Binder design against a DUF4375 domain-containing protein

The target was a DUF4375 domain-containing protein from Paenibacillaceae.

Target sequence: MSQTIKEIYSLNQNNQNAEPEYALDKWYARLINKTADEIDLEDVSRMLTQNVFIDLGIKKAMEILSEDPIAGVFYDGQLLELLSAVDLDEFKDLSQLKLLLQEINNNLSNFDWSSEEDQIEYNELLTNCLNRINL

Starting binder: SILGQILEVVFVRRDGDPVRVGFLPDPDAVDVNVRDRGESRTVTFDVPSEEDAEALIATVLAAVAAYAATPAPIDELDAQLRALAAAR

Folding the sequences together gives this model.
Amino acid sequence: MSQTIKEIYSLNQNNQNAEPEYALDKWYARLINKTADEIDLEDVSRMLTQNVFIDLGIKKAMEILSEDPIAGVFYDGQLLELLSAVDLDEFKDLSQLKLLLQEINNNLSNFDWSSEEDQIEYNELLTNCLNRINL
Amino acid sequence: SILGQILEVVFVRRDGDPVRVGFLPDPDAVDVNVRDRGESRTVTFDVPSEEDAEALIATVLAAVAAYAATPAPIDELDAQLRALAAAR
């Protein structure tokens, strides 16, 4: 049986919080009842922006980027942008991040960009990320 | 990659610079992303119904239009949107 996020993080199942009133709290309540496989791009993007379960968010972001390097909720490339904003101290293994970014960089010509502006911004972002890691 | 059901509106400044605002509906919310000159901010709004979503979209579009007409930094728009979100 796949574990839910609540089970993975050993969250209290007898939580006395009332039914959540606000949208982000409702989203959080839905999130903790999902398994890691049920987490989608929108969930990962919110996890990264809201600083929620960051270790799992990083892992899922890297998995998504390995299949779709230009993934994004609002625009192509947004997921890499969100991941690049995460403090490097949150990463368990920077070598895996470096390998992912190098693979993306080696395949830049294969991406199907909806906008040339997005392509330019992505290439700059990727270059900056690689430079940061190689320090 | 495929962007779900995003509504995007672009405000073009006099010098041609765009300000982009995207709306992503969710069951109880609308995520609003604003993107300007390589910076991006996302604010989540409580929206219990489709009719509330339409009203919110109109309100956000008015705020972004006003922002685009001034030299204000994106952090001022972000603060305004977060204040609107907190008031709901």
């Amino acid at each position: 049986m796949s574990q839910t996020i609540k089970e993975i993080y050993s969250l209290n199942q007898n939580n006395q919080n009332a039914e959540p009133e606000y949208a982000l709290d409702k989203w959080y309540a839905r999130l903790i009842n999902k398994t890691a496989d049920e987490i989608d791009l929108e969930d990962v993007s919110r996890m990264l922006t809201q600083n929620v379960f960051i270790d799992l968010g990083i892992k899922k972001a890297m998995e998504i980027l390995s299949e779709d390097p230009i993934a994004g909720v609002f625009y192509d490339g947004q997921l890499l942008e969100l991941l690049s904003a995460v403090d490097l101290d949150e990463f368990k293994d920077l070598s895996q991040l470096k390998l992912l970014l190098q693979e993306i960089n080696n395949n830049l010509s294969n991406f199907d960009w909806s906008s040339e502006e997005d392509q330019i911004e992505y290439n700059e972002l990727l270059t900056n990320c690689l430079n940061r890691i190689n320090l | 990659s495929i962007l779900g059901q995003i509504l995007e509106v672009v405000f073009v400044r006099r010098d041609g610079d765009p300000v982009r605002v995207g709306f992503l509906p969710d069951p109880d919310a609308v995520d609003v992303n604003v993107r300007d000159r390589g910076e991006s901010r996302t604010v989540t709004f409580d929206v219990p119904s489709e009719e509330d979503a339409e009203a919110l979209i109109a309100t956000v579009l008015a705020a972004v239009a006003a922002y685009a007409a001034t030299p204000a930094p994106i952090d001022e728009l972000d603060a305004q949107l977060r204040a609107l979100a907190a008031a709901r």

All structures and binding effects described here were model predictions, and experiments might show something different.

The first mutant, I6L+D26N+D31M+N33K, ranked far lower than the starting binder. Originally, binder I6, D31 and N33 lay against target F74, while D26 formed salt bridges with target R30 and R46, and D31 with R46. The mutant could not be placed reliably on the target. Removing both acids from this basic patch may have hurt, but no edit was tested alone.

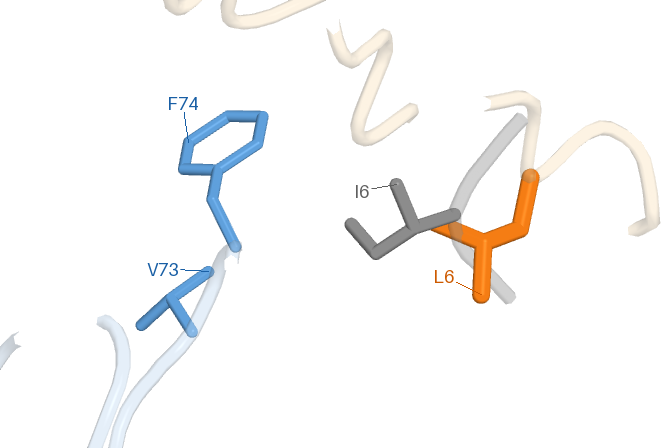
I6L overlaid on the earlier pose, with the old side chain gray, the new one orange, and target V73 and F74 blue. In every panel, a dashed line is a polar contact in that particular model; some don't hold up in repeat predictions, and the text doesn't count them.

G22A+D26N+N33Y+R35K also ranked far worse than the start, and its binding mode was uncertain. Binder G22 had only grazed target F74, whereas R35 had rested on target Y75 and paired with D118 and E121. Added bulk near F74, the neutralized binder D26, or lysine's more limited hydrogen bonding could each have contributed.

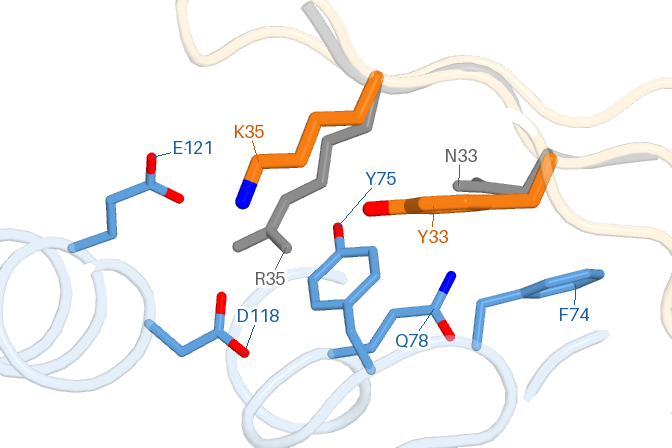
R35K and N33Y overlaid on the earlier pose, with target F74, Y75, D118 and E121.

E8R was predicted to stabilize the complex and became the best design so far. The glutamate, on the binder's first strand, had no lasting partner. Arginine, a longer hydrogen-bond donor, reached the backbone of target F74, which probably explained the gain. Binder P27 also came into contact with target R30.

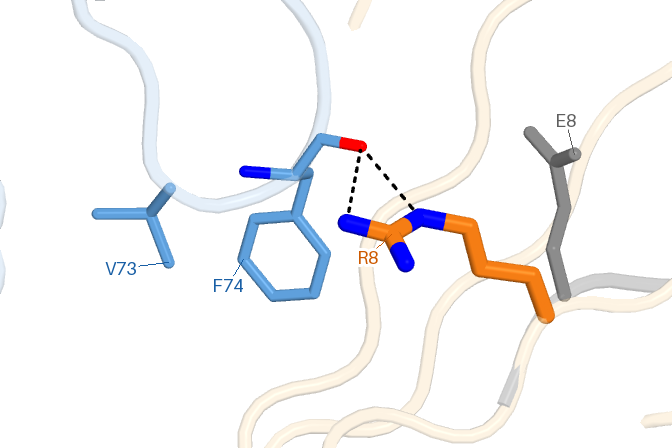
E8R beside target V73 and F74.

Adding R35Y to the E8R design sharply decreased predicted affinity and left no dependable pose. Tyrosine could in principle still lie against target Y75, but it lacked the charge to pair with target D118 and E121, suggesting that packing alone was insufficient here.

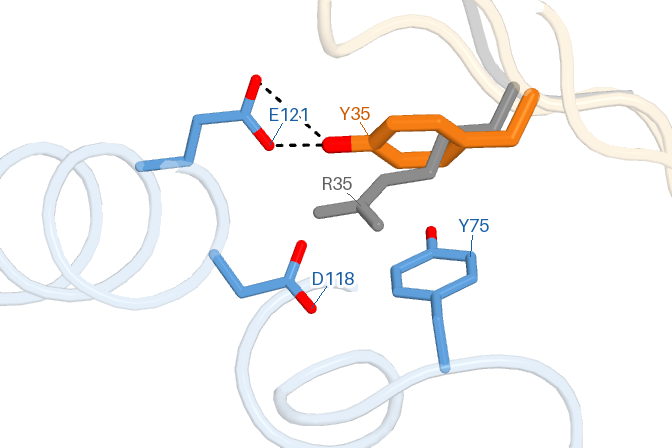
R35Y with target Y75, D118 and E121.

N33Q ranked far below the E8R design. The asparagine, on the binder's third strand, had sat against target F74, and the mutant had no convincing placement. Since glutamine carries the same amide one carbon farther out, the result pointed to a tight limit on length.

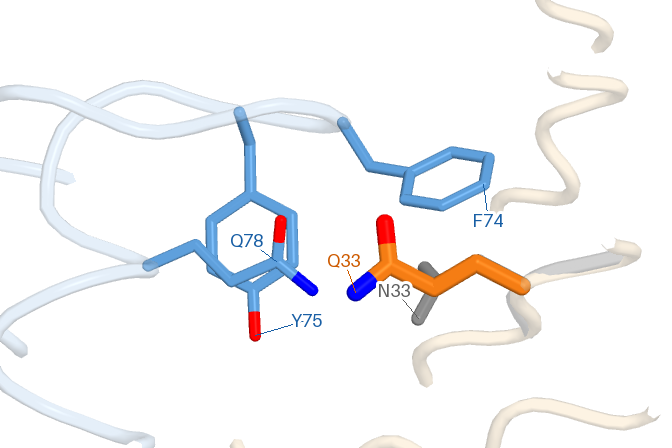
N33Q superimposed on the earlier pose, near target F74, Y75 and Q78.

R20M+D26G+P27A+D46A was predicted to destabilize the complex greatly. Binder R20 had paired with target E117, D26 with target R30 and R46, and P27 had touched R30. Binder D46 had lain against target Y22 and A23, hydrogen bonding to the A23 backbone. With all these side chains replaced, no reliable pose emerged, and the individual costs could not be separated.

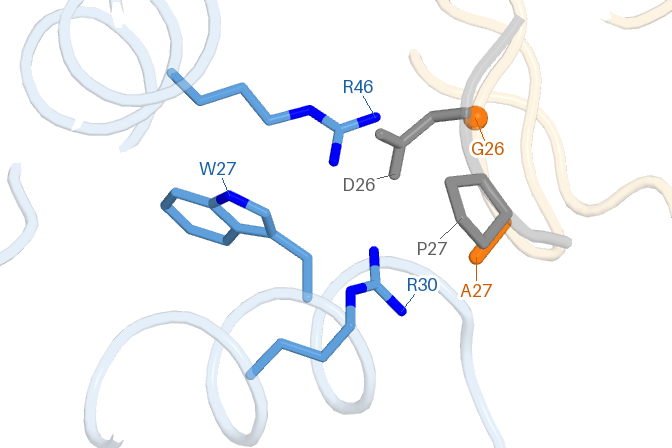
D26G and P27A overlaid on the earlier pose, with target W27, R30 and R46.

With I6N+R8D+L24W+A29E, predicted affinity decreased steeply, and the binder's position became uncertain. Binder I6 had contacted target V73, binder L24 had rested on target E42 and F74, and A29 had brushed target A23 and R46. Aspartate could not donate the hydrogen bond that R8 had made, and tryptophan may have crowded F74, though neither explanation was isolated.

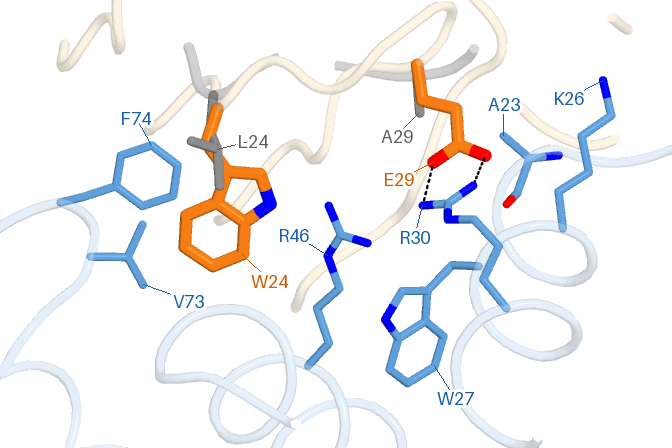
L24W and A29E among target A23, W27, R30, R46 and F74.

S40N ranked far worse than the E8R design. Serine, on the binder's fourth strand, had both hydrogen bonded to target Y75 and packed against it. Asparagine bonded to target Y75 and E81 but lost the packing, and elsewhere binder P27 and D28 stopped packing against target R30 and K26, respectively. The larger side chain may have disturbed how the sheet sat, outweighing its new hydrogen bond.

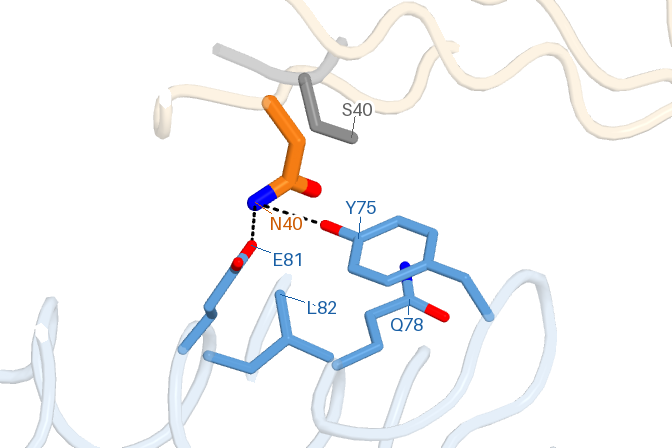
S40N with target Y75, Q78, E81 and L82.

D26R+D28E+A29M+E39G increased predicted affinity, and all four edits joined E8R in the best design so far. Binder D26 had paired with target R30 and R46 while sitting near the like charge of target E42; R26 formed a salt bridge with E42 instead. Binder E28 paired with target R30 and touched A23, where D28 had engaged target K26, and M29 turned a glancing contact with A23 into packing.

Binder position 39 had no steady partner before or after. P27 lost its contact with target R30, and binder D31 now lay near the like-charged target E42. Better charge matching at position 26 and fuller coverage of A23 plausibly outweighed those costs, but the gain belonged to the group.

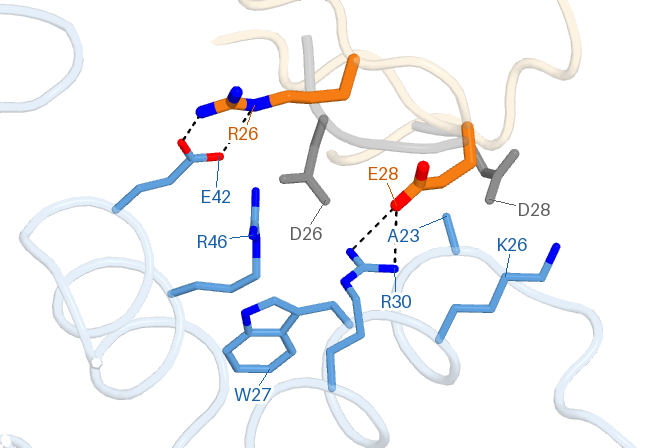
D26R and D28E with target A23, K26, R30, E42 and R46.

Against this new design, Q5E+R26D+M29S+A72E ranked lower. Binder D26 recovered its salt bridges to target R30 and R46, along with its unfavorable closeness to E42, and S29 only skimmed target A23 and R46. Binder positions 5 and 72 made no steady contacts, so the changes at 26 and 29 were the likelier causes.

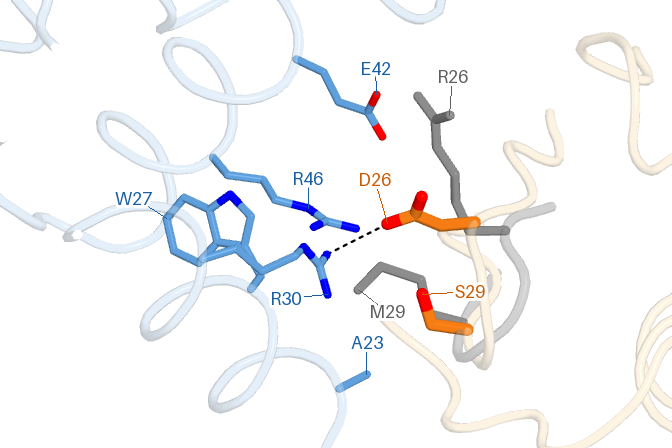
R26D and M29S with target A23, R30, E42 and R46.

L61R left predicted affinity essentially unchanged and was not kept. The position lay on the binder's first helix, where neither leucine nor arginine engaged the target.

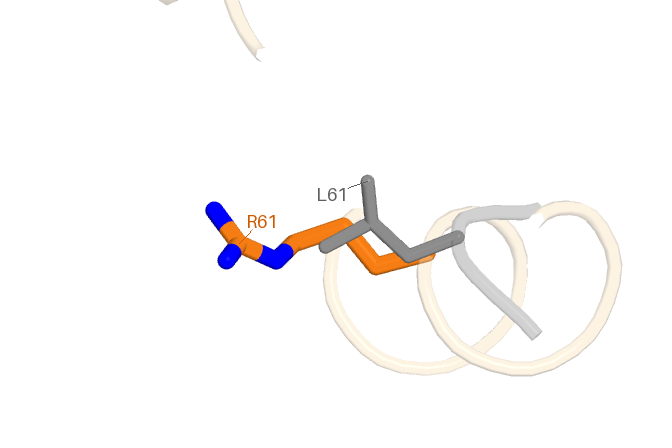
L61R, with no target residue close enough to be drawn.

E28S+M29Q+R35K+S40F ranked far lower than the best design so far and gave no trustworthy pose. It replaced the binder residues that contacted target A23 and R30, together with both partners of target Y75. Phenylalanine could not supply the hydrogen bond of S40 and was much bulkier, while serine could not replace the salt bridge of E28. Any of the four edits might have contributed.

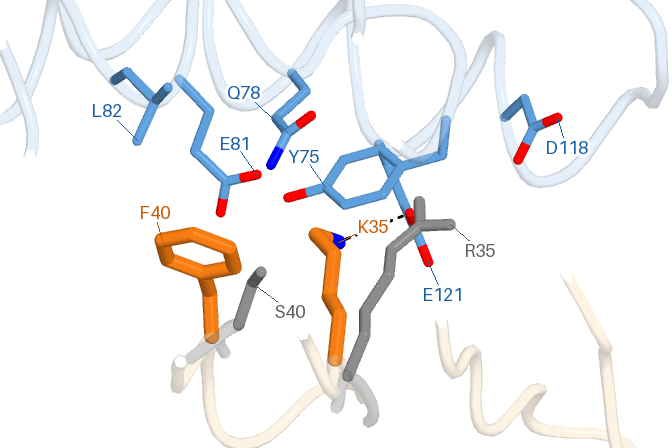
R35K and S40F with target Y75, E81, D118 and E121.

I6V+V9A+F11Y+P48R ranked higher, and the whole set was carried forward. In a binder loop, I6 had by then only brushed target V73, whereas V6 packed against target F74. The other edited positions had no steady target contacts before or after, and binder R35 lost its salt bridge to target E121. The added hydrophobic contact was the most visible explanation, although indirect effects through the binder's fold remained possible.

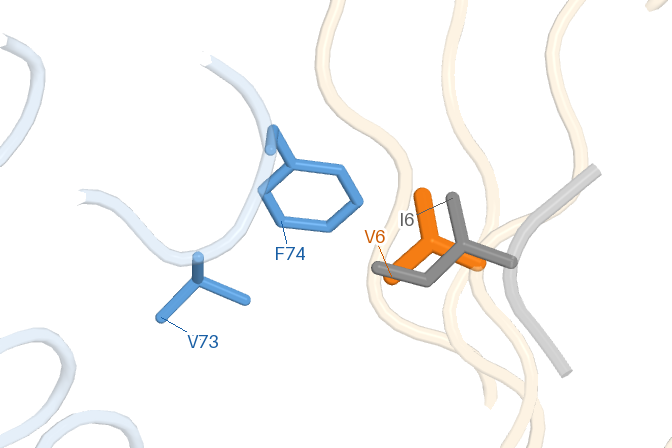
I6V beside target V73 and F74.

G22R+R26D+E28D+G39E ranked about level with that design and was not adopted. The binder shifted: R22 lay on target Y75 and paired with E121, binder R20 paired with target E117 and E121, and E39 grazed target L125 and N128. In exchange, binder R8 lost its backbone hydrogen bond, binder L24 left target E42, and position 28 lost its salt bridge to target R30. Binder D26 paired with target R46 but again faced E42. Gains on one side apparently offset losses on the other.

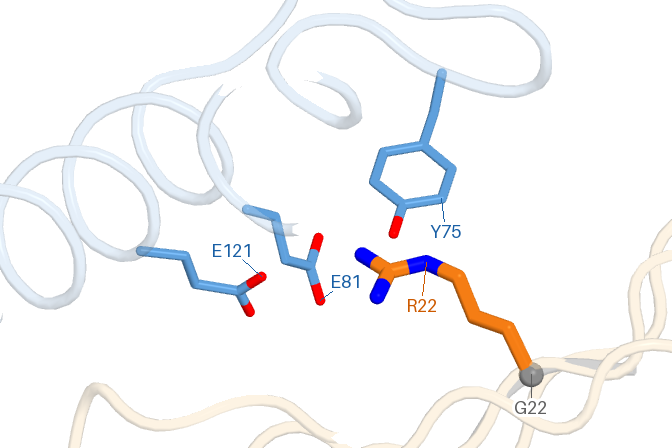
G22R with target Y75, E81 and E121, the old binder overlaid on the new pose.

R26H+E28D+D31P+N33I was predicted to destabilize the complex strongly. Binder H26 hydrogen bonded to and packed against target E42 in place of the salt bridge, while D28 still paired with target R30 and I33 still touched target F74. Binder P31 lost the salt bridge to target R46 and most of the contact with F74, and S40 lost its hydrogen bond to target Y75. Proline, which lacks a backbone NH, may also have distorted the third strand, but it was not tested separately.

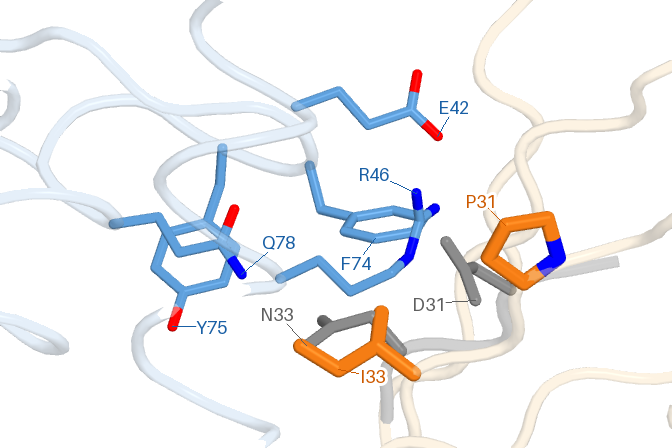
D31P and N33I with target E42, R46, F74 and Y75.

D46F caused a large decrease in predicted affinity. The aspartate, on the binder's fourth strand, had fitted against target Y22 and A23 and hydrogen bonded to the A23 backbone. Phenylalanine retained only packing against A23, suggesting that hydrophobic bulk was a poor substitute for a small hydrogen-bond acceptor.

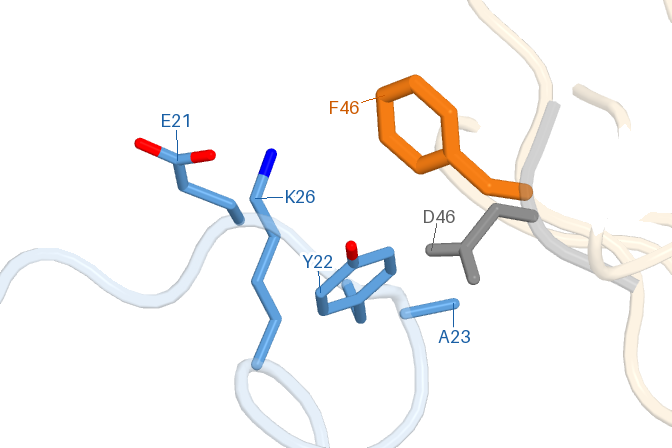
D46F with target E21, Y22, A23 and K26.

The best design overall carried I6V+E8R+V9A+F11Y+D26R+D28E+A29M+E39G+P48R. It ranked far better than the start, and its interface was predicted with confidence.

Final binder: SILGQVLRAVYVRRDGDPVRVGFLPRPEMVDVNVRDRGGSRTVTFDVRSEEDAEALIATVLAAVAAYAATPAPIDELDAQLRALAAAR

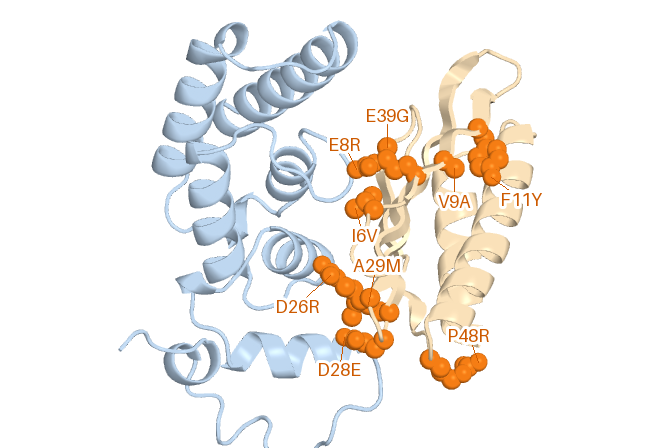
The final complex, with the target pale blue, the binder pale orange, and side chains that differ from the start as orange spheres.

Overall, the predictions favored a binder sheet fitted closely around the target loop bearing F74 and Y75. Binder V6, L24, D31 and N33 surrounded F74, and R8 donated a hydrogen bond to its backbone, E8R being the only improvement traced to a single edit. Target Y75 was best served by arginine at binder position 35 and a small hydroxyl at 40. Elsewhere, binder T44 rested on target L24, and position 46 favored aspartate, an acceptor for the target A23 backbone.

At the target's mixed patch of R30, E42 and R46, the favored combination was a positive residue at binder position 26, acids at 28 and 31, and methionine at 29 against target A23. That evidence came from grouped edits, and a shifted pose with D26 ranked similarly. The predictions argued most directly against N33Q, R35Y, S40N and D46F, each very costly alone, and less directly against removing the acid at 31 or adding bulk at binder position 24.